User: The target is a bacterial HIT domain-containing protein: MTEDCLFCRIVAGSVPARVAHETDTVLAFHDINPQAPTHVLVIPKAHHRAVGDLDPVTAGAVLQAAHHVAKAEGLADDGYRLVFNTGRDGGQTVFHVHCHVLGGRSMTWPPG

The starting binder is a nanobody, numbered sequentially along its chain: QVQLQESGGGLVQPGGSLRLSCAASGSVHGNAIRGWYRQAPGKQREPVAISLNEDYVYYAEPVKGRFTISRDNAQNKVYLQMNSLKPEDTAVYYCWLLLVFTPFDSWGQGTQVTVSS

Modelled complex:
């Protein structure tokens, strides 16, 4: 596995995280520098660098877990935003794919 | 580069207390996770108490209620107060720091804690 990947180390338990949700294939944990009142990262446990590398089953599992987190955080009625940052221009800084679940405030437009 | 130095280990009787200290030198900013791991003989190194940010601390289940992590930001120090020590707490305790968004962490040299009659 990828020992120099922060998120792989979180999945393995060698770096702790504040877990929000977990399935056999997906882990969700709170971002330590939140950009919204709710800011959770949802990742596949298997290492894939970016959203385009995901098979449909894994992508679906990540999106379903992201929705589950948003609902559990009380965001279902007022709404939330799901973001995958991809590559340099998308602002990706950790190359293990993650879905940002953002909510608890108005999410403005344009997105960047 | 961040350099870490632990102190405060030693031999203590069961039920006793120790306070570990870790001094960090170099550039440490607010996007750093820091805390303590331990490694008992024949076991893998495991997290003990980790300050993820100002609002959240992780404690391993065996130490909850007995160990308390704290920090002194002015002196770049982190502490582990260990109370009600048990023989199973015997291990080398390592100070640990991870700068967020880097793949590299820093480890101290380790300090031995032995809990024995």
């Amino acid at each position: 596995m990828t020992e120099d990947c922060l998120f792989c180390r979180i999945v393995a338990g060698s770096v702790p995280a504040r877990v929000a949700h977990e399935t056999d294939t997906v882990l969700a944990f709170h971002d330590i520098n939140p950009q919204a009142p709710t800011h959770v990262l949802v990742i596949p446990k298997a290492h894939h660098r970016a959203v385009g590398d995901l098979d449909p089953v894994t992508a679906g599992a990540v999106l379903q877990a992201a929705h589950h987190v948003a609902k559990a955080e009380g965001l279902a009625d007022d709404g939330y935003r799901l973001v995958f940052n991809t590559g340099r221009d998308g602002g990706q800084t950790v190359f293990h794919v993650h879905c940002h679940v953002l909510g608890g405030r108005s999410m403005t437009w344009p997105p960047g | 580069q961040v350099q870490l130095q632990e102190s405060g280990g030693g031999l203590v009787q069961p039920g006793g207390s120790l306070r570990l200290s870790c001094a960090a030198s170099g550039s440490v900013h607010g996007n750093a996770i820091r805390g303590w791991y331990r490694q008992a003989p024949g076991k893998q190194r495991e997290p003990v108490a980790i300050s993820l940010n100002e609002d959240y601390v992780y404690y391993a289940e065996p130490v909850k209620g007995r160990f308390t992590i704290s920090r002194d930001n002015a002196q770049n120090k982190v502490y582990l107060q260990m109370n009600s020590l048990k023989p199973e707490d015997t291990a080398v305790y390592y100070c640990w720091l991870l700068l967020v968004f880097t793949p590299f962490d820093s480890w101290g040299q380790g300090t031995q804690v032995t809990v024995s009659s």

Reply: Every structure and effect on binding here is a computer prediction, not a measurement.

User: The first trial changes the binder's tyrosine 56 to glycine and phenylalanine 101 to tyrosine. Tyr56 packs against target Arg18, and Phe101 against target Thr93. What happens?

Reply: Predicted binding is reduced, so the starting design remains the reference for comparison. No reliable pose emerges. Glycine removes a packing ring and tyrosine adds a polar hydroxyl, and either could be responsible.

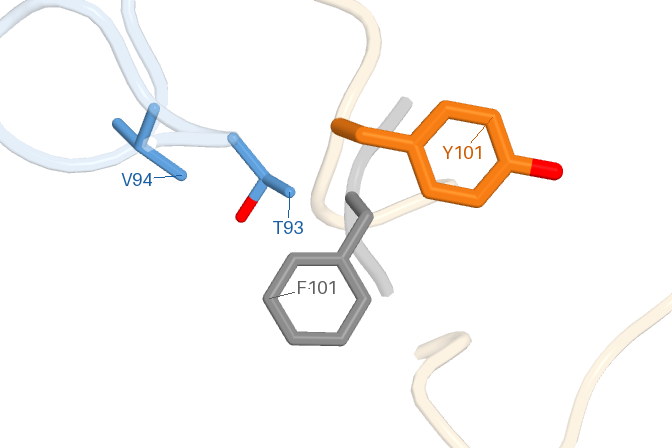
Phenylalanine 101 to tyrosine near target Thr93 and Val94, with the old side chain gray, the new one orange and target residues blue. These views use one predicted model apiece and draw its polar contacts as dashes; the text follows the consensus of the predictions, so the two can differ.

User: What about leucine 52 to lysine with proline 103 to isoleucine? Leu52 rests on target Pro16 and Ala17, while Pro103 grazes target Asp4 and Arg9.

Reply: Predicted affinity falls, and the binder's placement is uncertain. A charge may suit that nonpolar patch poorly, or losing proline may loosen CDR3.

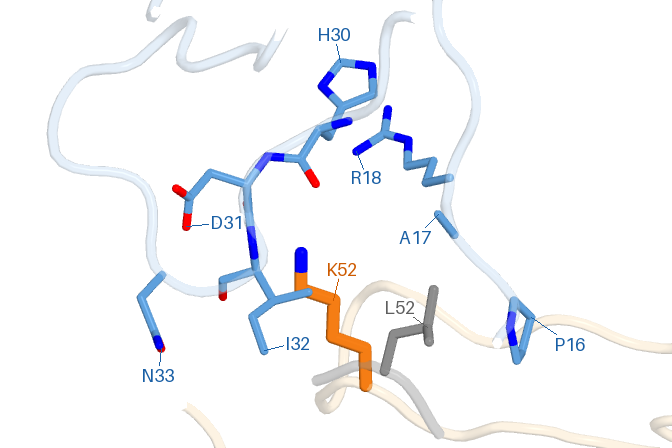
Leucine 52 to lysine, overlaid on the earlier pose, near target Pro16, Ala17 and Ile32.

User: Suppose we swap asparagine 31 to tyrosine, asparagine 53 to methionine and tyrosine 56 to phenylalanine. Asn31 brushes target Asn33, Asn53 hydrogen-bonds to the backbone of target Ile32, and Tyr56 meets target Arg18.

Reply: This variant is predicted to bind worse and has no dependable pose. Methionine's side chain cannot replace that hydrogen bond, though the other swaps may matter too.

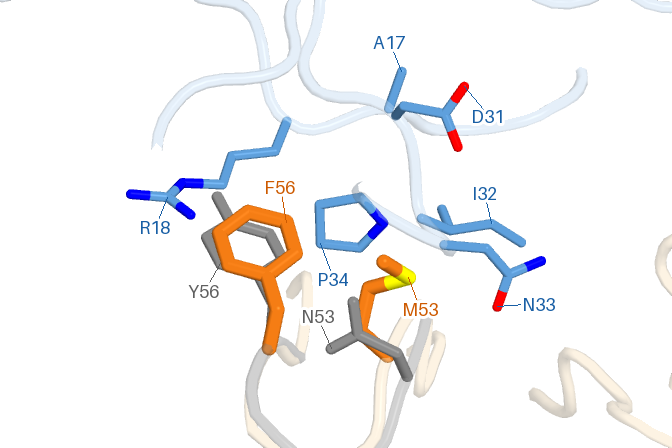
Asparagine 53 to methionine and tyrosine 56 to phenylalanine, overlaid on the earlier pose, near target Arg18 and Ile32.

User: And leucine 98 to tryptophan? This CDR3 leucine packs against target Leu6.

Reply: That is predicted to be harmful. The pose is uncertain, perhaps because the large ring does not fit with the neighboring side chains as they stand.

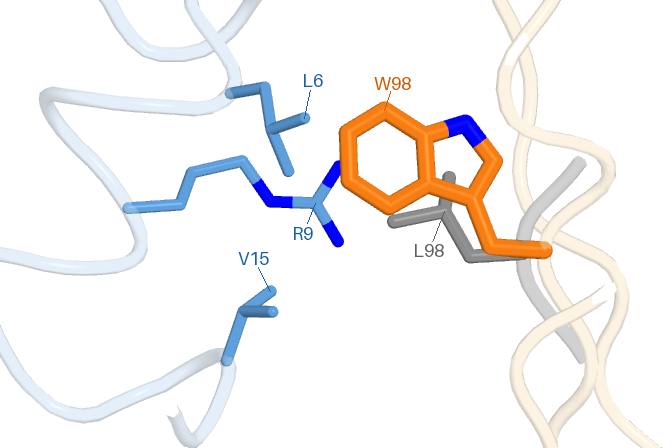
Leucine 98 to tryptophan, overlaid on the earlier pose, near target Leu6, Arg9 and Val15.

User: Asp105 forms a salt bridge with target Arg9. How does aspartate 105 to glutamate fare?

Reply: Predicted binding is improved, making this the reference. Glu105 keeps the bridge, and binder Asn31 now packs against target Asn33. The extra carbon may let the charges pair more comfortably.

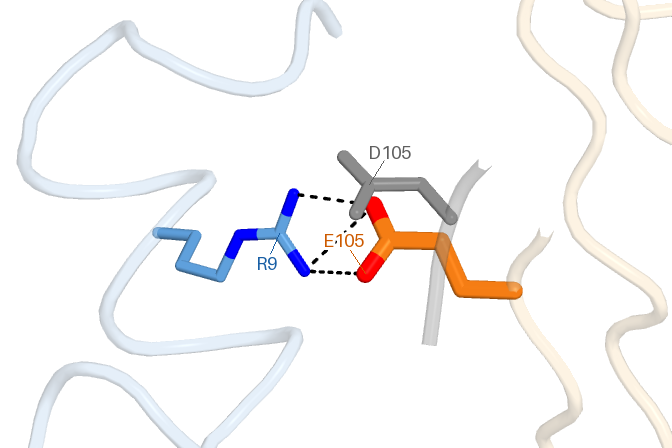
Aspartate 105 to glutamate beside target Arg9.

User: With Glu105 in place, Leu98 only skims target Leu6. What does leucine 98 to tryptophan do now?

Reply: Predicted affinity falls sharply, with no trustworthy pose. Glu105 alone apparently does not help accommodate the ring.

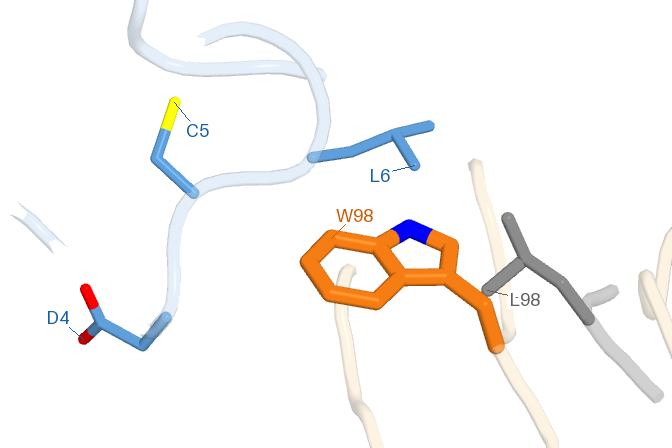
Leucine 98 to tryptophan near target Asp4, Cys5 and Leu6.

User: Take asparagine 53 to proline with phenylalanine 101 to tyrosine. Asn53 bonds to the backbone of target Ile32, and Phe101 now just brushes target Thr93.

Reply: The pair is predicted to weaken binding greatly, leaving the pose unresolved. Proline cannot donate a hydrogen bond and may distort CDR2, but Tyr101 could share the blame.

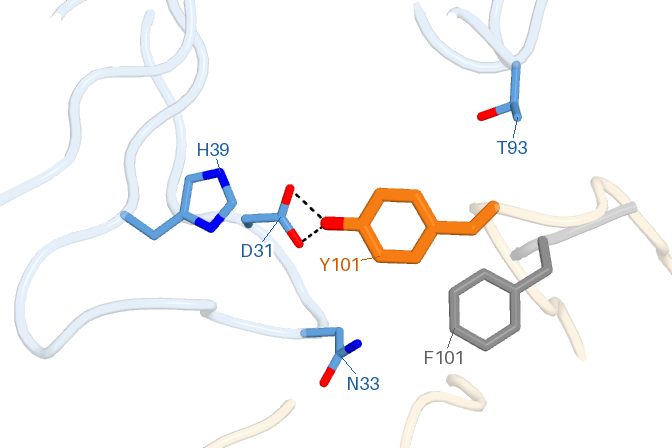
Phenylalanine 101 to tyrosine near target Asp31, Asn33, His39 and Thr93.

User: What of valine 28 to isoleucine, in CDR1? Val28 has no stable contact with the target.

Reply: It is predicted to be helpful and joins the reference. Ile28 has no stable contact either, so the contacts do not explain the gain.

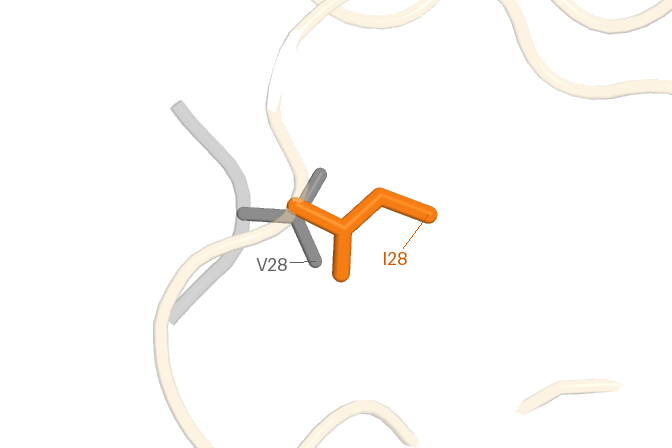
Valine 28 to isoleucine, with no target residue near enough to draw.

User: Tyr58 lies against target Pro16. What follows from tyrosine 58 to phenylalanine?

Reply: Predicted binding is essentially unchanged, and the reference keeps Tyr58. Phe58 makes the same contact, suggesting that the ring matters more than its hydroxyl.

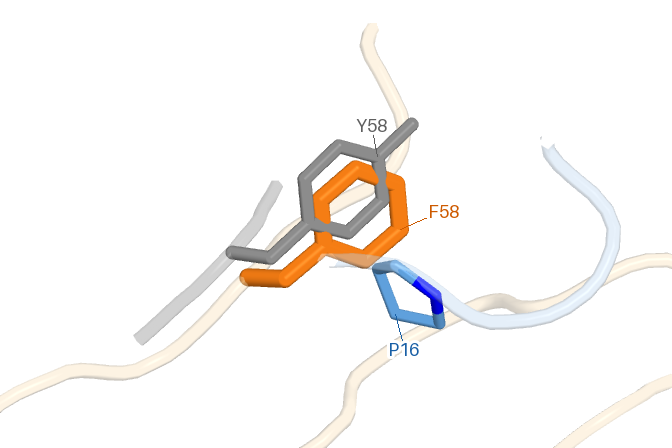
Tyrosine 58 to phenylalanine beside target Pro16.

User: How about tyrosine 56 to tryptophan, where Tyr56 packs on target Arg18?

Reply: The design is predicted to bind far worse. It finds no convincing pose, possibly because the larger ring is awkward in this arrangement of CDR2.

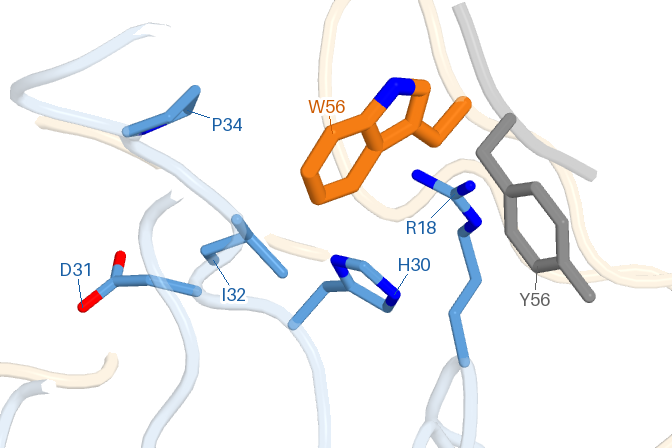
Tyrosine 56 to tryptophan near target Arg18, His30 and Ile32.

User: And tyrosine 56 to tryptophan together with tyrosine 58 to phenylalanine? The tyrosines touch target Arg18 and Pro16, respectively.

Reply: Predicted binding is greatly reduced, and the placement stays uncertain. Since Phe58 alone is predicted to be harmless, Trp56 is the likely cause.

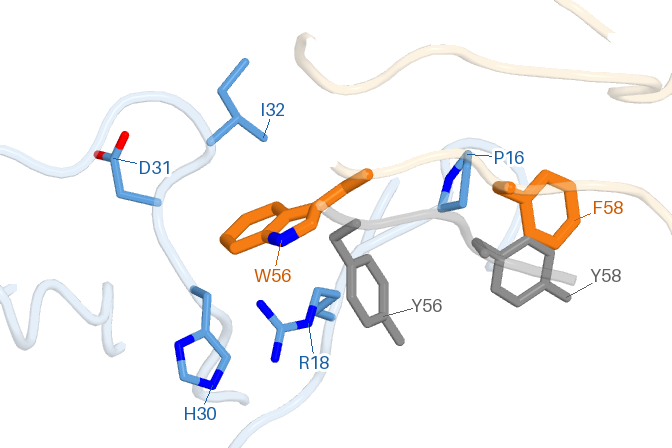
Tyrosine 56 to tryptophan and tyrosine 58 to phenylalanine near target Pro16, Arg18 and Ile32.

User: Consider isoleucine 33 to leucine, leucine 52 to asparagine and leucine 98 to tryptophan. Binder Ile33 packs on target Ile32, Leu52 sits on target Pro16 and Ala17, and Leu98 grazes target Leu6.

Reply: Predicted affinity rises, and all three enter the reference. The binder shifts its pose. Trp98 spreads across target Asp4, Cys5, Leu6 and Arg9, and Leu33 also meets Leu6. Asn52 packs on target Ile32 and hydrogen-bonds to target Asn33, while Tyr56 moves from target Arg18 to Ile32. Binder Asn53 loses its backbone hydrogen bond, and Val100 loses its packing on target Leu6.

The shift plausibly gives tryptophan room that it lacked before, but no single swap can take the credit.

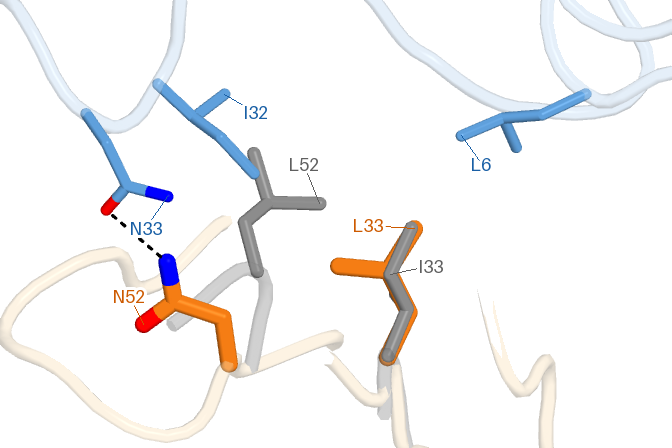
Leucine 52 to asparagine and isoleucine 33 to leucine near target Leu6, Ile32 and Asn33, with the old binder overlaid on the new pose.

User: Val100 now lightly touches target Leu6, Thr93 and Val94. What does valine 100 to tyrosine do?

Reply: It is predicted to be very harmful. Tyr100 does pack against target Leu6, so the contacts alone do not explain the loss, though its bulk may strain the loop.

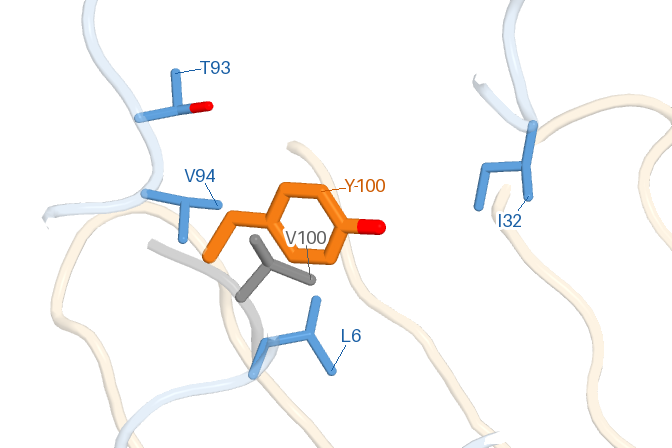
Valine 100 to tyrosine among target Leu6, Ile32, Thr93 and Val94.

User: Try tyrosine 56 to tryptophan with proline 103 to methionine. Tyr56 now rests on target Ile32, and Pro103 skims target Asp4.

Reply: Predicted affinity drops steeply, although both new residues retain those contacts. Proline may help hold CDR3 in shape, but this trial cannot separate its loss from the effect of Trp56.

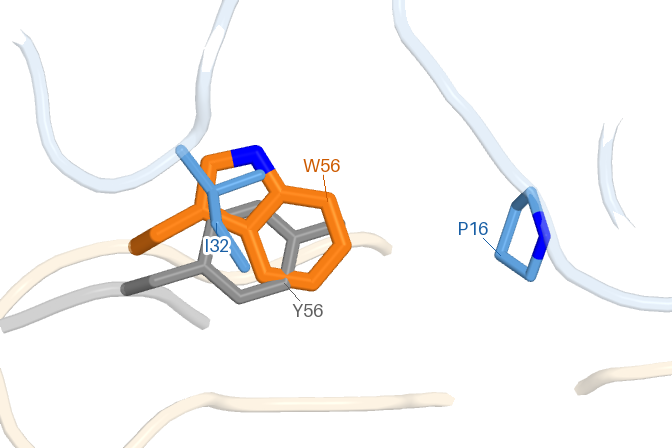
Tyrosine 56 to tryptophan near target Pro16 and Ile32.

User: What about glutamate 54 to glutamine and phenylalanine 101 to leucine? Glu54 brushes target Asn33, and Phe101 packs on target Thr93.

Reply: Together they are predicted to strengthen binding, and the reference takes both. The contacts stay the same. Removing a charge may help, or the smaller leucine may sit better against threonine.

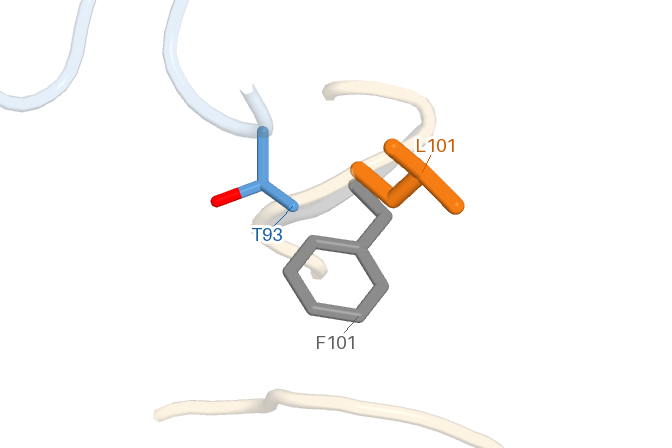
Phenylalanine 101 to leucine beside target Thr93.

User: And alanine 32 to asparagine with tyrosine 56 to tryptophan? Binder Ala32 has no lasting target contact, and Tyr56 lies on target Ile32.

Reply: This combination is predicted to bind better and becomes the reference. Trp56 packs on target Ile32, while Asn32 still lacks a lasting contact. The broad ring may suit that hydrophobic side chain, but it also reached Ile32 in the variant with Met103, so its value appears to depend on the surrounding residues.

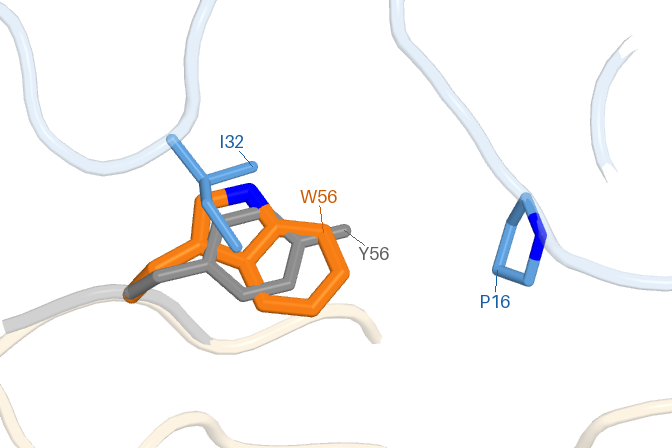
Tyrosine 56 to tryptophan beside target Pro16 and Ile32.

User: Which design is best overall?

Reply: This latest reference, which has a confidently modelled interface and is predicted to bind far better than the start: QVQLQESGGGLVQPGGSLRLSCAASGSIHGNNLRGWYRQAPGKQREPVAISNNQDWVYYAEPVKGRFTISRDNAQNKVYLQMNSLKPEDTAVYYCWLWLVLTPFESWGQGTQVTVSS

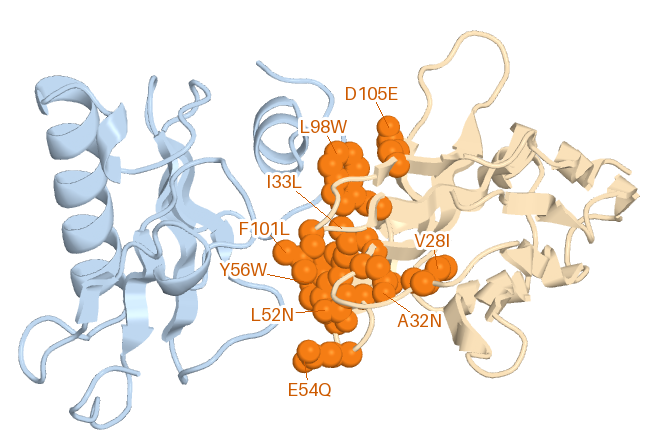
The final complex, with the target pale blue, the binder pale orange and side chains differing from the start as orange spheres.

User: What does this target want from a binder?

Reply: The predictions favor nonpolar packing supported by a few polar contacts. Binder Trp98 covers target Asp4, Cys5, Leu6 and Arg9, with Leu33 adding to the cover on Leu6. An acid at 105, preferably glutamate, pairs with target Arg9.

Along the neighboring target loop, binder Tyr37 hydrogen-bonds to the backbone of Ser14, Trp96 packs on Val15, and Pro47, Ile50 and a ring at 58 surround Pro16. Target Ile32 takes packing from binder Trp56 and Asn52, whose small polar side chain also suits target Asn33. Nonpolar Leu101 rests on target Thr93.

The predictions argue against tyrosine at binder position 100. More tentatively, since those swaps came with others, they disfavor lysine at 52, tyrosine at 101, glycine or phenylalanine at 56, and replacing Asn53 or Pro103. Avoid adding tryptophan at 56 or 98 in isolation to the original pose: each is favored only in combination with other swaps.